# Reading a nanobody interface on an acyl carrier protein

The starting design is a 126-residue nanobody modelled against an acyl carrier protein from Pseudomonadota.

Target sequence: MSTKLESEVISVVESALELKPGQLGAESKAEEIEKWDSLGQLSILVALDKLFDGKIATITDMAEADSMPRILAILRQHALI

Starting nanobody sequence: QVQLQESGGGLVQAGGSLRLSCAASGNISSFISMGWYRQAPGKERELVASILIVGFTYYADSVKGRFTISRDNAKNTVYLQMNSLKPEDTAVYYCAAALRPGGSILRLEEEDVDYWGQGTQVTVSS

Predicted starting complex, target first:
Amino acid sequence: MSTKLESEVISVVESALELKPGQLGAESKAEEIEKWDSLGQLSILVALDKLFDGKIATITDMAEADSMPRILAILRQHALI
Amino acid sequence: QVQLQESGGGLVQAGGSLRLSCAASGNISSFISMGWYRQAPGKERELVASILIVGFTYYADSVKGRFTISRDNAKNTVYLQMNSLKPEDTAVYYCAAALRPGGSILRLEEEDVDYWGQGTQVTVSS
Repeated sequence: MSTKLESEVISVVESALELKPGQLGAESKAEEIEKWDSLGQLSILVALDKLFDGKIATITDMAEADSMPRILAILRQHALI
Repeated sequence: QVQLQESGGGLVQAGGSLRLSCAASGNISSFISMGWYRQAPGKERELVASILIVGFTYYADSVKGRFTISRDNAKNTVYLQMNSLKPEDTAVYYCAAALRPGGSILRLEEEDVDYWGQGTQVTVSS
């Protein structure tokens, strides 16, 4: 496991949602993004879990984190960024 | 054709343990979510635990700390380790699986279940 940059997390979430570069930012919310639906949420969780070597699945609060601020806050709480 | 087959049920004394298994057969790729429901005589069927393909788990409050759900994605198999069993855990336990996510990411809701097992009896004697 390695510490990651916030920009890497944003890029991974953006790619998981099949968004173009620059369409996702640190303040983005699921309610504003059509592709961030239930399937999109699952895709984000899979991608983040892979990025962090399986650590994400142990963090229950992440399952329903539906905004970039929330995702980043949880990652900081667990010293993953 | 997909079939879910439970095993591991039976009679056990209070305080004891059982491990339930549920294997999926047929021509399937992967379930997004798998879980266990139970139904005691005269009661409504209730969600006991569920697990997402990525590993997130949900537990009913009544079983937290005593039951552990796990899955083997390569075998399309879900397990329920039941420790510190109580007479209140007596029920028929049903394996459940879903192919797609529902409105709740964490919980495998009954309306989202695509396949049910036939059930296995768990009886906990006092």

Residues are numbered sequentially along each chain, not by an antibody scheme. All structures and binding outcomes here come from computation, and none has been measured.

The nanobody meets a largely helical surface with all three of its binding loops. In CDR1, I32 rests on target L42. In CDR2, V54 lies against target V46 and D49, while F56 spreads over target L45, I56, A57, T60, M62 and A63. In CDR3, P101 contacts target S38 and L39, the G102 backbone hydrogen-bonds to target S38, and I105 sits against target S38 and Q41. Every mutation below is in the nanobody and is made on the best design so far.

## Round 1: G55I, F56Y and S104N

Problem: In CDR2, G55 grazes target A57 and F56 covers the patch from L45 to A63. In CDR3, S104 has no steady partner. Which is predicted to bind more tightly, the variant with G55I, F56Y and S104N or the starting design?

Solution: The starting design, which stays. The variant has no reliable pose. Replacing a flexible glycine or adding a hydroxyl over a mostly nonpolar patch could be costly, but no single mutation can be blamed.

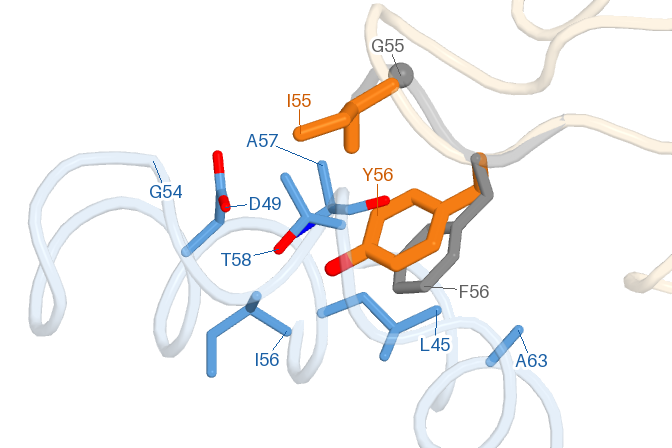
F56Y and G55I are overlaid on the earlier pose near target L45, I56, A57 and A63, with old side chains gray, new ones orange and target residues blue. The close-ups each come from a single predicted structure, whose polar contacts are dashed; the description keeps to bonds found in a majority of the models.

## Round 2: G103I

Problem: G103, in CDR3, only brushes target S38. Does G103I reduce the predicted affinity?

Solution: No, it leaves it about as is, and the mutation is not kept. I103 finds no lasting contact, so its added hydrophobic surface probably has nothing to bury against.

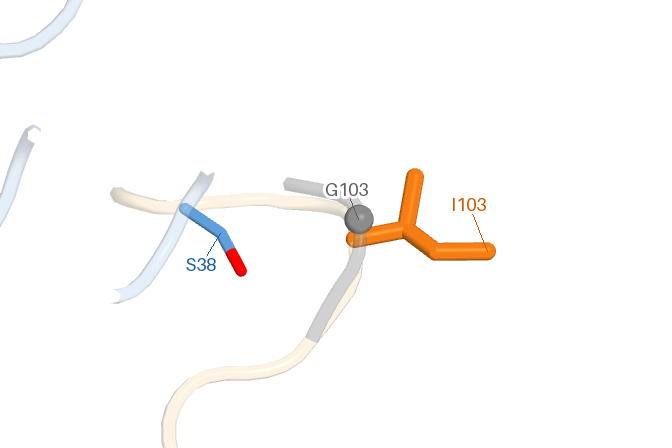
G103I is shown with target S38.

## Round 3: V54M

Problem: V54, in CDR2, touches target V46 and D49. How does V54M stack up against the best design so far on predicted binding?

Solution: Ahead of it, so M54 is carried forward. It keeps both contacts and adds target L45 and A57, while nanobody L52 now meets target L42. Methionine is longer than valine and unbranched, which likely lets it reach further across this nonpolar surface.

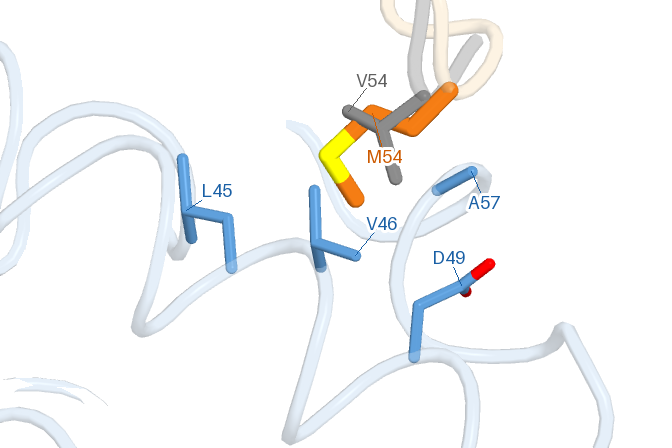
V54M is shown among target L45, V46, D49 and A57.

## Round 4: I105T

Problem: In the current design, I105 of CDR3 leans on target Q41. Does I105T improve predicted binding?

Solution: No, it makes it far worse and is dropped. The variant cannot be placed with confidence. Threonine keeps isoleucine's branching but is shorter and polar, suggesting that the nonpolar bulk matters even beside a polar glutamine.

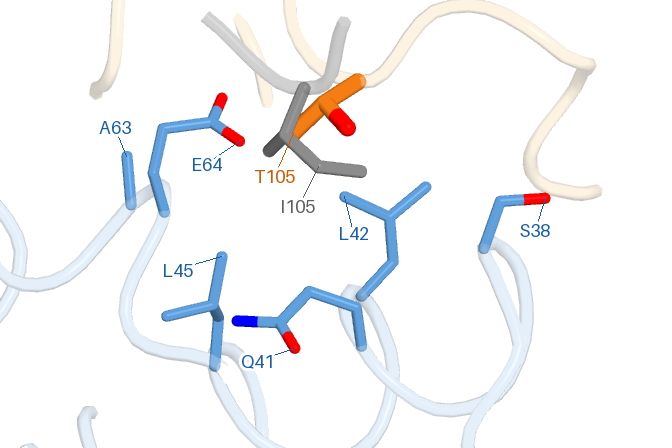
I105T is shown with target S38, Q41, L42, L45, A63 and E64.

## Round 5: L106F

Problem: L106, in CDR3, lightly touches target T60, A63 and E64. Which is expected to bind more tightly, the L106F variant or the best design so far?

Solution: The best design so far, by a wide margin, so L106 stays. No dependable pose emerges. Leucine's faint contacts hardly explain such a loss, though a rigid ring may fit poorly here.

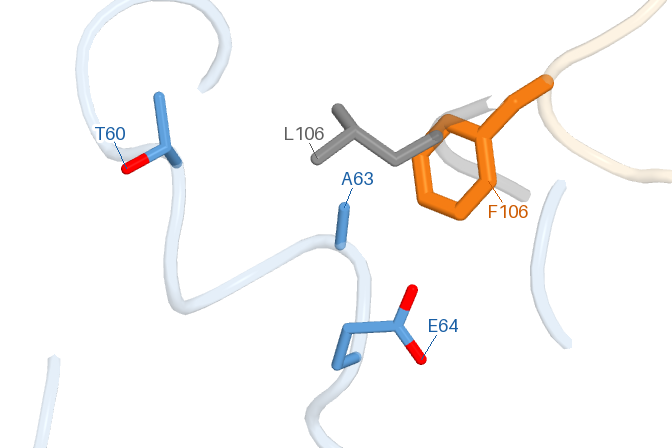
L106F is shown beside target T60, A63 and E64.

## Round 6: M54I, P101F and I105L

Problem: M54 of CDR2 spans target L45, V46, D49 and A57. In CDR3, P101 lies on target S38, L39 and L42, and I105 on Q41. Do M54I, P101F and I105L together reduce the predicted affinity?

Solution: Yes, they reduce it, and none is kept. The pose becomes uncertain. All the replacements are hydrophobic, so shape probably matters as well as greasiness, but their separate effects are unknown.

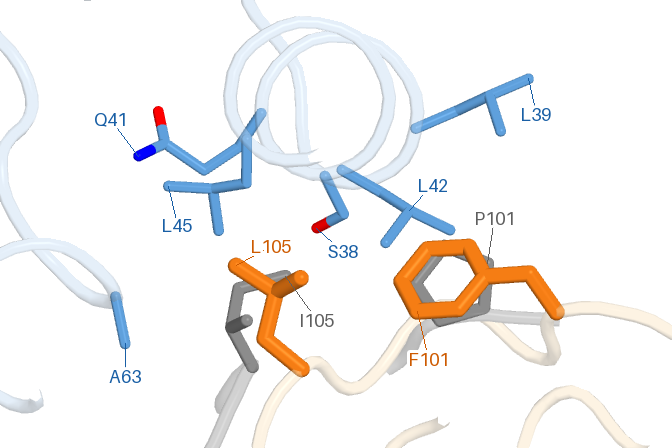
I105L and P101F are shown near target S38, L39, Q41, L42, L45 and A63.

## Round 7: L106K

Problem: L106 still skims target T60, A63 and E64. How does L106K compare with the best design so far on predicted binding?

Solution: It falls behind and is set aside. Lysine could in principle pair with the acidic target E64, but there is no trustworthy pose to support that idea. A nearby opposite charge does not guarantee a useful salt bridge.

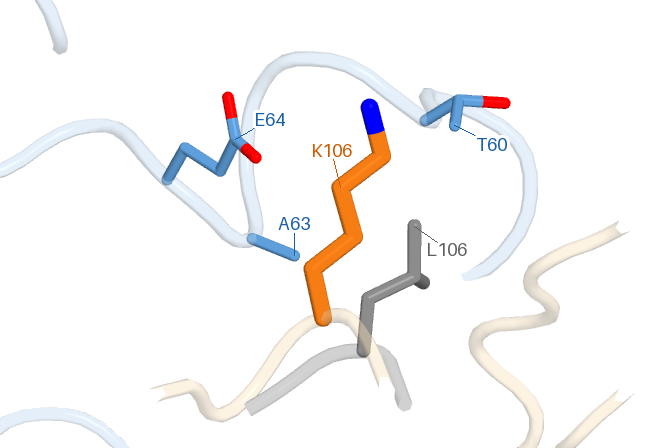
L106K is shown beside target T60, A63 and E64.

## Round 8: F56L

Problem: The F56 ring of CDR2 now covers target L45, I56, A57, T60 and A63. Does F56L improve predicted binding?

Solution: Yes, and L56 is carried forward. Leucine touches a smaller area, target L45, A57 and A63, while nanobody M54 picks up target I56. A smaller aliphatic side chain may let the neighbouring residues settle together better than the ring does.

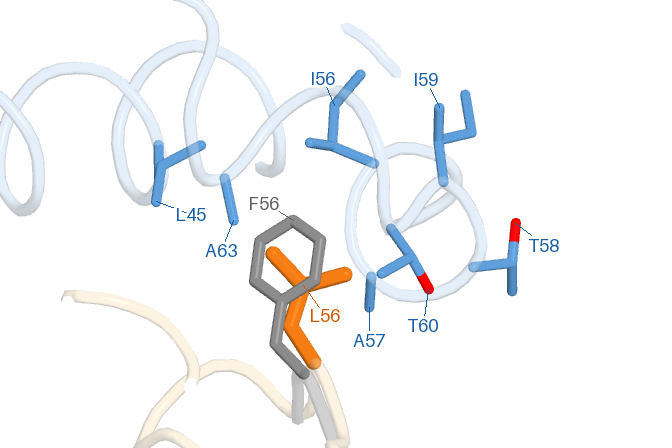
F56L is shown with target L45, A63 and the stretch from I56 to T60.

## Round 9: L106N

Problem: In the updated design, L106 of CDR3 rests against target T60 and A63. Which is predicted to bind more tightly, the L106N variant or the best design so far?

Solution: The best design so far, by a long way, and it stays. The variant lacks a convincing pose. Asparagine is near leucine in size but polar. With phenylalanine and lysine also losing, the position seems to need both leucine's shape and its nonpolar character.

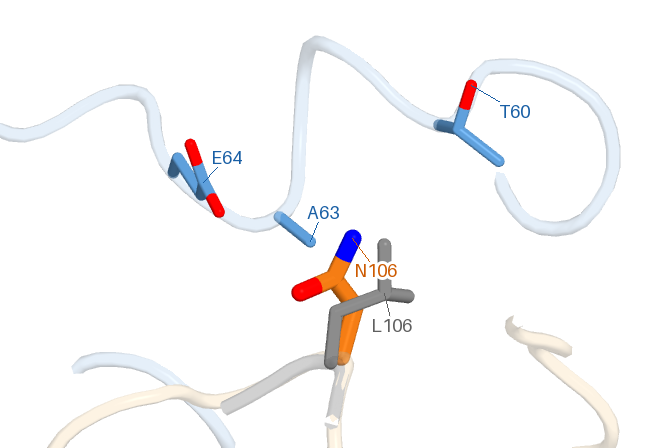
L106N is shown beside target T60, A63 and E64.

## Round 10: P101W

Problem: P101, in CDR3, now sits against target S38. Does P101W reduce the predicted affinity?

Solution: Yes, sharply, so proline stays. The complex cannot be modelled reliably. Tryptophan removes proline's restraint on the backbone and adds a large ring system, and either change could disturb how the loop meets the target.

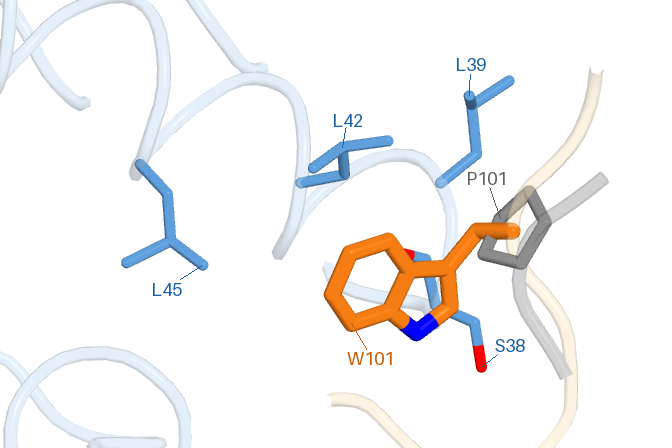
P101W is shown near target S38, L39, L42 and L45.

## Round 11: I105F

Problem: I105, in CDR3, contacts target S38 and Q41. How does I105F stack up against the best design so far on predicted binding?

Solution: Far behind it, and it is discarded. No firm pose is found. Since the smaller, polar threonine and the larger, aromatic phenylalanine both lose badly, this spot probably calls for a medium aliphatic side chain.

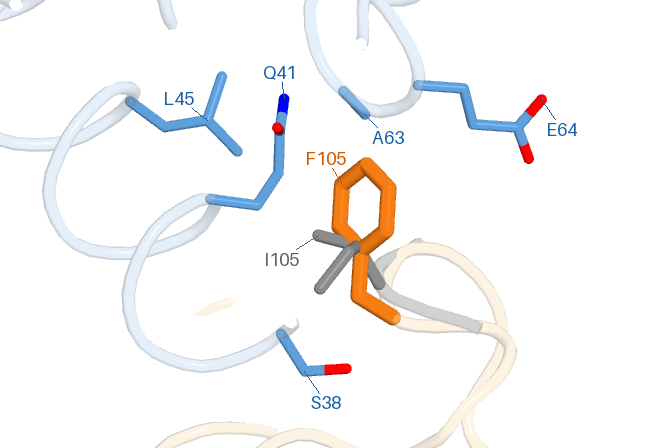
I105F is overlaid on the earlier pose near target S38, Q41, L45, A63 and E64.

## Round 12: G102A

Problem: G102, in CDR3, hydrogen-bonds through its backbone to target S38. Does G102A improve predicted binding?

Solution: No, it makes it much worse, so glycine stays. A102 keeps the hydrogen bond, and the contacts therefore do not explain the loss. The loop may need a backbone conformation that glycine adopts more easily than alanine.

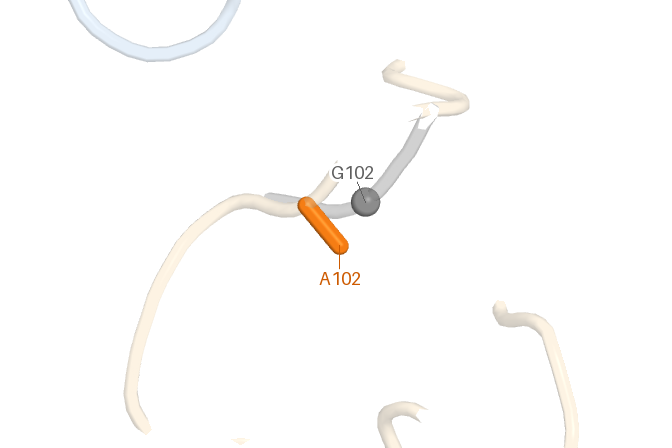
G102A is shown with no target residue close enough to be drawn.

## Round 13: I32Y

Problem: I32, in CDR1, rests on target L42. Which is expected to bind more tightly, the I32Y variant or the best design so far?

Solution: The best design so far is well ahead and is retained. The variant's placement is uncertain. Tyrosine's long ring and hydroxyl may be hard to accommodate where a compact nonpolar residue meets the target's leucine.

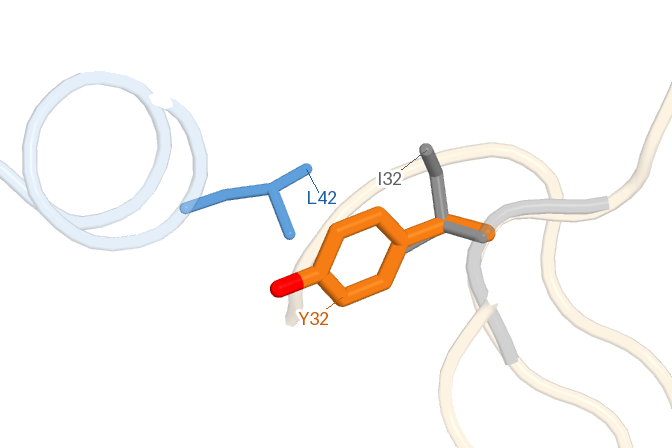
I32Y is overlaid on the earlier pose beside target L42.

## Round 14: L56A

Problem: L56, in CDR2, contacts target L45, A57 and A63. Does L56A reduce the predicted affinity?

Solution: Yes, greatly, and it is not kept. The model no longer settles on a pose. Although trimming phenylalanine to leucine helps, a lone methyl group is probably too small to cover this patch.

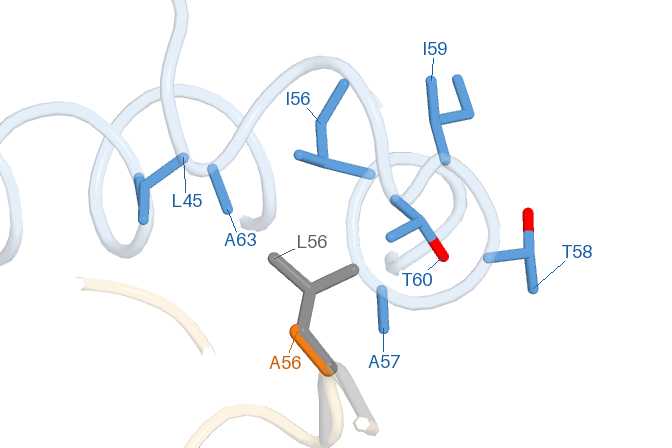
L56A is overlaid on the earlier pose near target L45, A63 and I56 through T60.

## Round 15: P101E

Problem: P101 of CDR3 still lies against target S38. Where does P101E stand against the best design so far on predicted binding?

Solution: Far behind it, with no reliable pose, so P101 remains. Glutamate brings a charge near the nonpolar target L39. Because the very different tryptophan also loses heavily, the shared cause may be the loss of proline's compact, rigid ring.

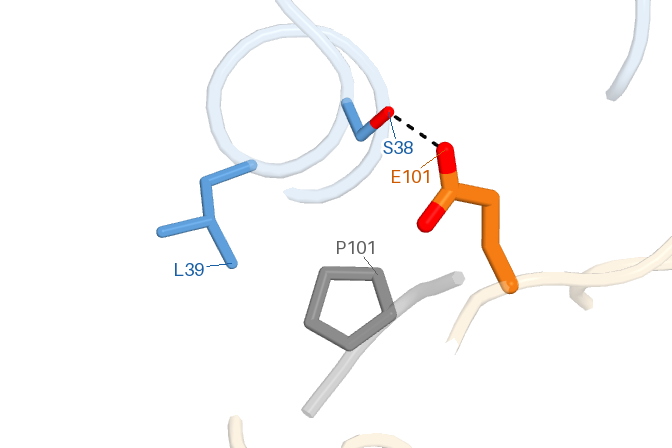
P101E is shown near target S38 and L39.

## Round 16: L56M

Problem: L56 of CDR2 remains against target L45, A57 and A63. Does L56M improve predicted binding?

Solution: Yes, and M56 is carried forward. It keeps target A57 and trades L45 and A63 for I56 and T60. Nanobody I105 gains target A63 as L106 loses it, and M54 gives up target I56. The contacts are mostly redistributed, so the gain may come from a closer fit, with methionine more pliable than phenylalanine or leucine and much longer than alanine.

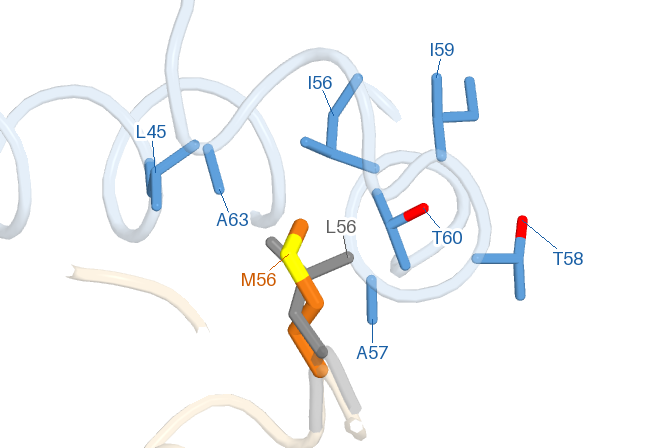
L56M is shown with target L45, A63 and the stretch from I56 to T60.

## Round 17: I32P, S33N and G103R

Problem: In CDR1, I32 touches target L42 and S33 has no steady partner. G103 in CDR3 also lacks one. Which is predicted to bind more tightly, the variant with I32P, S33N and G103R or the best design so far?

Solution: The variant, so all three mutations are kept. P32 still meets target L42, N33 makes no lasting contact, and R103 just reaches target E64. Nanobody L52 and I53 gain contact with target L42, and M54 regains target I56. Proline may stiffen CDR1 while staying compact, and arginine may be drawn to the glutamate, but the credit cannot be divided.

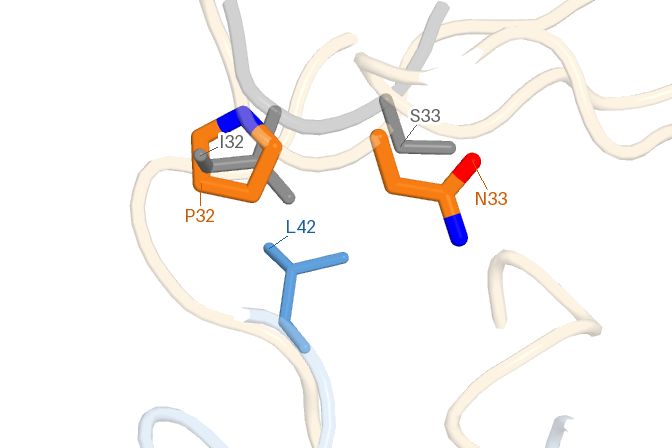
I32P and S33N are shown with target L42.

## The resulting design

The best design overall carries I32P, S33N, V54M, F56M and G103R. It is predicted to bind far better than the starting design, and its interface is modelled with confidence.

Final nanobody sequence: QVQLQESGGGLVQAGGSLRLSCAASGNISSFPNMGWYRQAPGKERELVASILIMGMTYYADSVKGRFTISRDNAKNTVYLQMNSLKPEDTAVYYCAAALRPGRSILRLEEEDVDYWGQGTQVTVSS

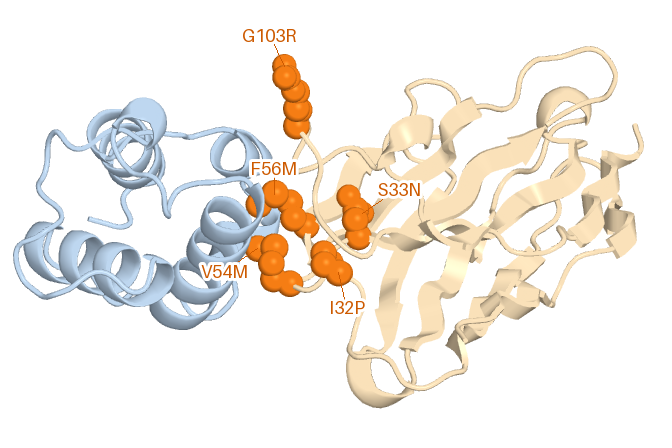
The whole final complex is shown with the target pale blue, the nanobody pale orange and the side chains that differ from the start as orange spheres.

## What this target wants from a binder

The predictions favor flexible, nonpolar side chains in CDR2, where the individually tested gains all lie. Nanobody M54 reaches target L45, V46, D49, I56 and A57, and M56 covers target I56, A57, T60 and A63. Methionine beats valine at 54. At 56, it beats leucine, which beats phenylalanine, while alanine appears too small.

Around target L42, the predictions favor close nonpolar packing, supplied by nanobody P32, L52, I53 and P101. Position 32 accepts isoleucine or, alongside other mutations, proline, but tyrosine is best avoided.

In CDR3, they favor preserving P101, G102, I105 and L106. P101 touches target S38, L39 and L42 and now provides the backbone hydrogen bond to S38, with nanobody R100 also against target L39. I105 contacts target S38, Q41, A63 and E64 and hydrogen-bonds to E64 through the backbone, while L106 rests on target T60. The aromatic, polar and charged replacements tried at 101, 105 and 106 all weaken predicted binding, as does even an added methyl group at 102. Position 103 is more forgiving, though hydrophobic bulk there brings no predicted gain.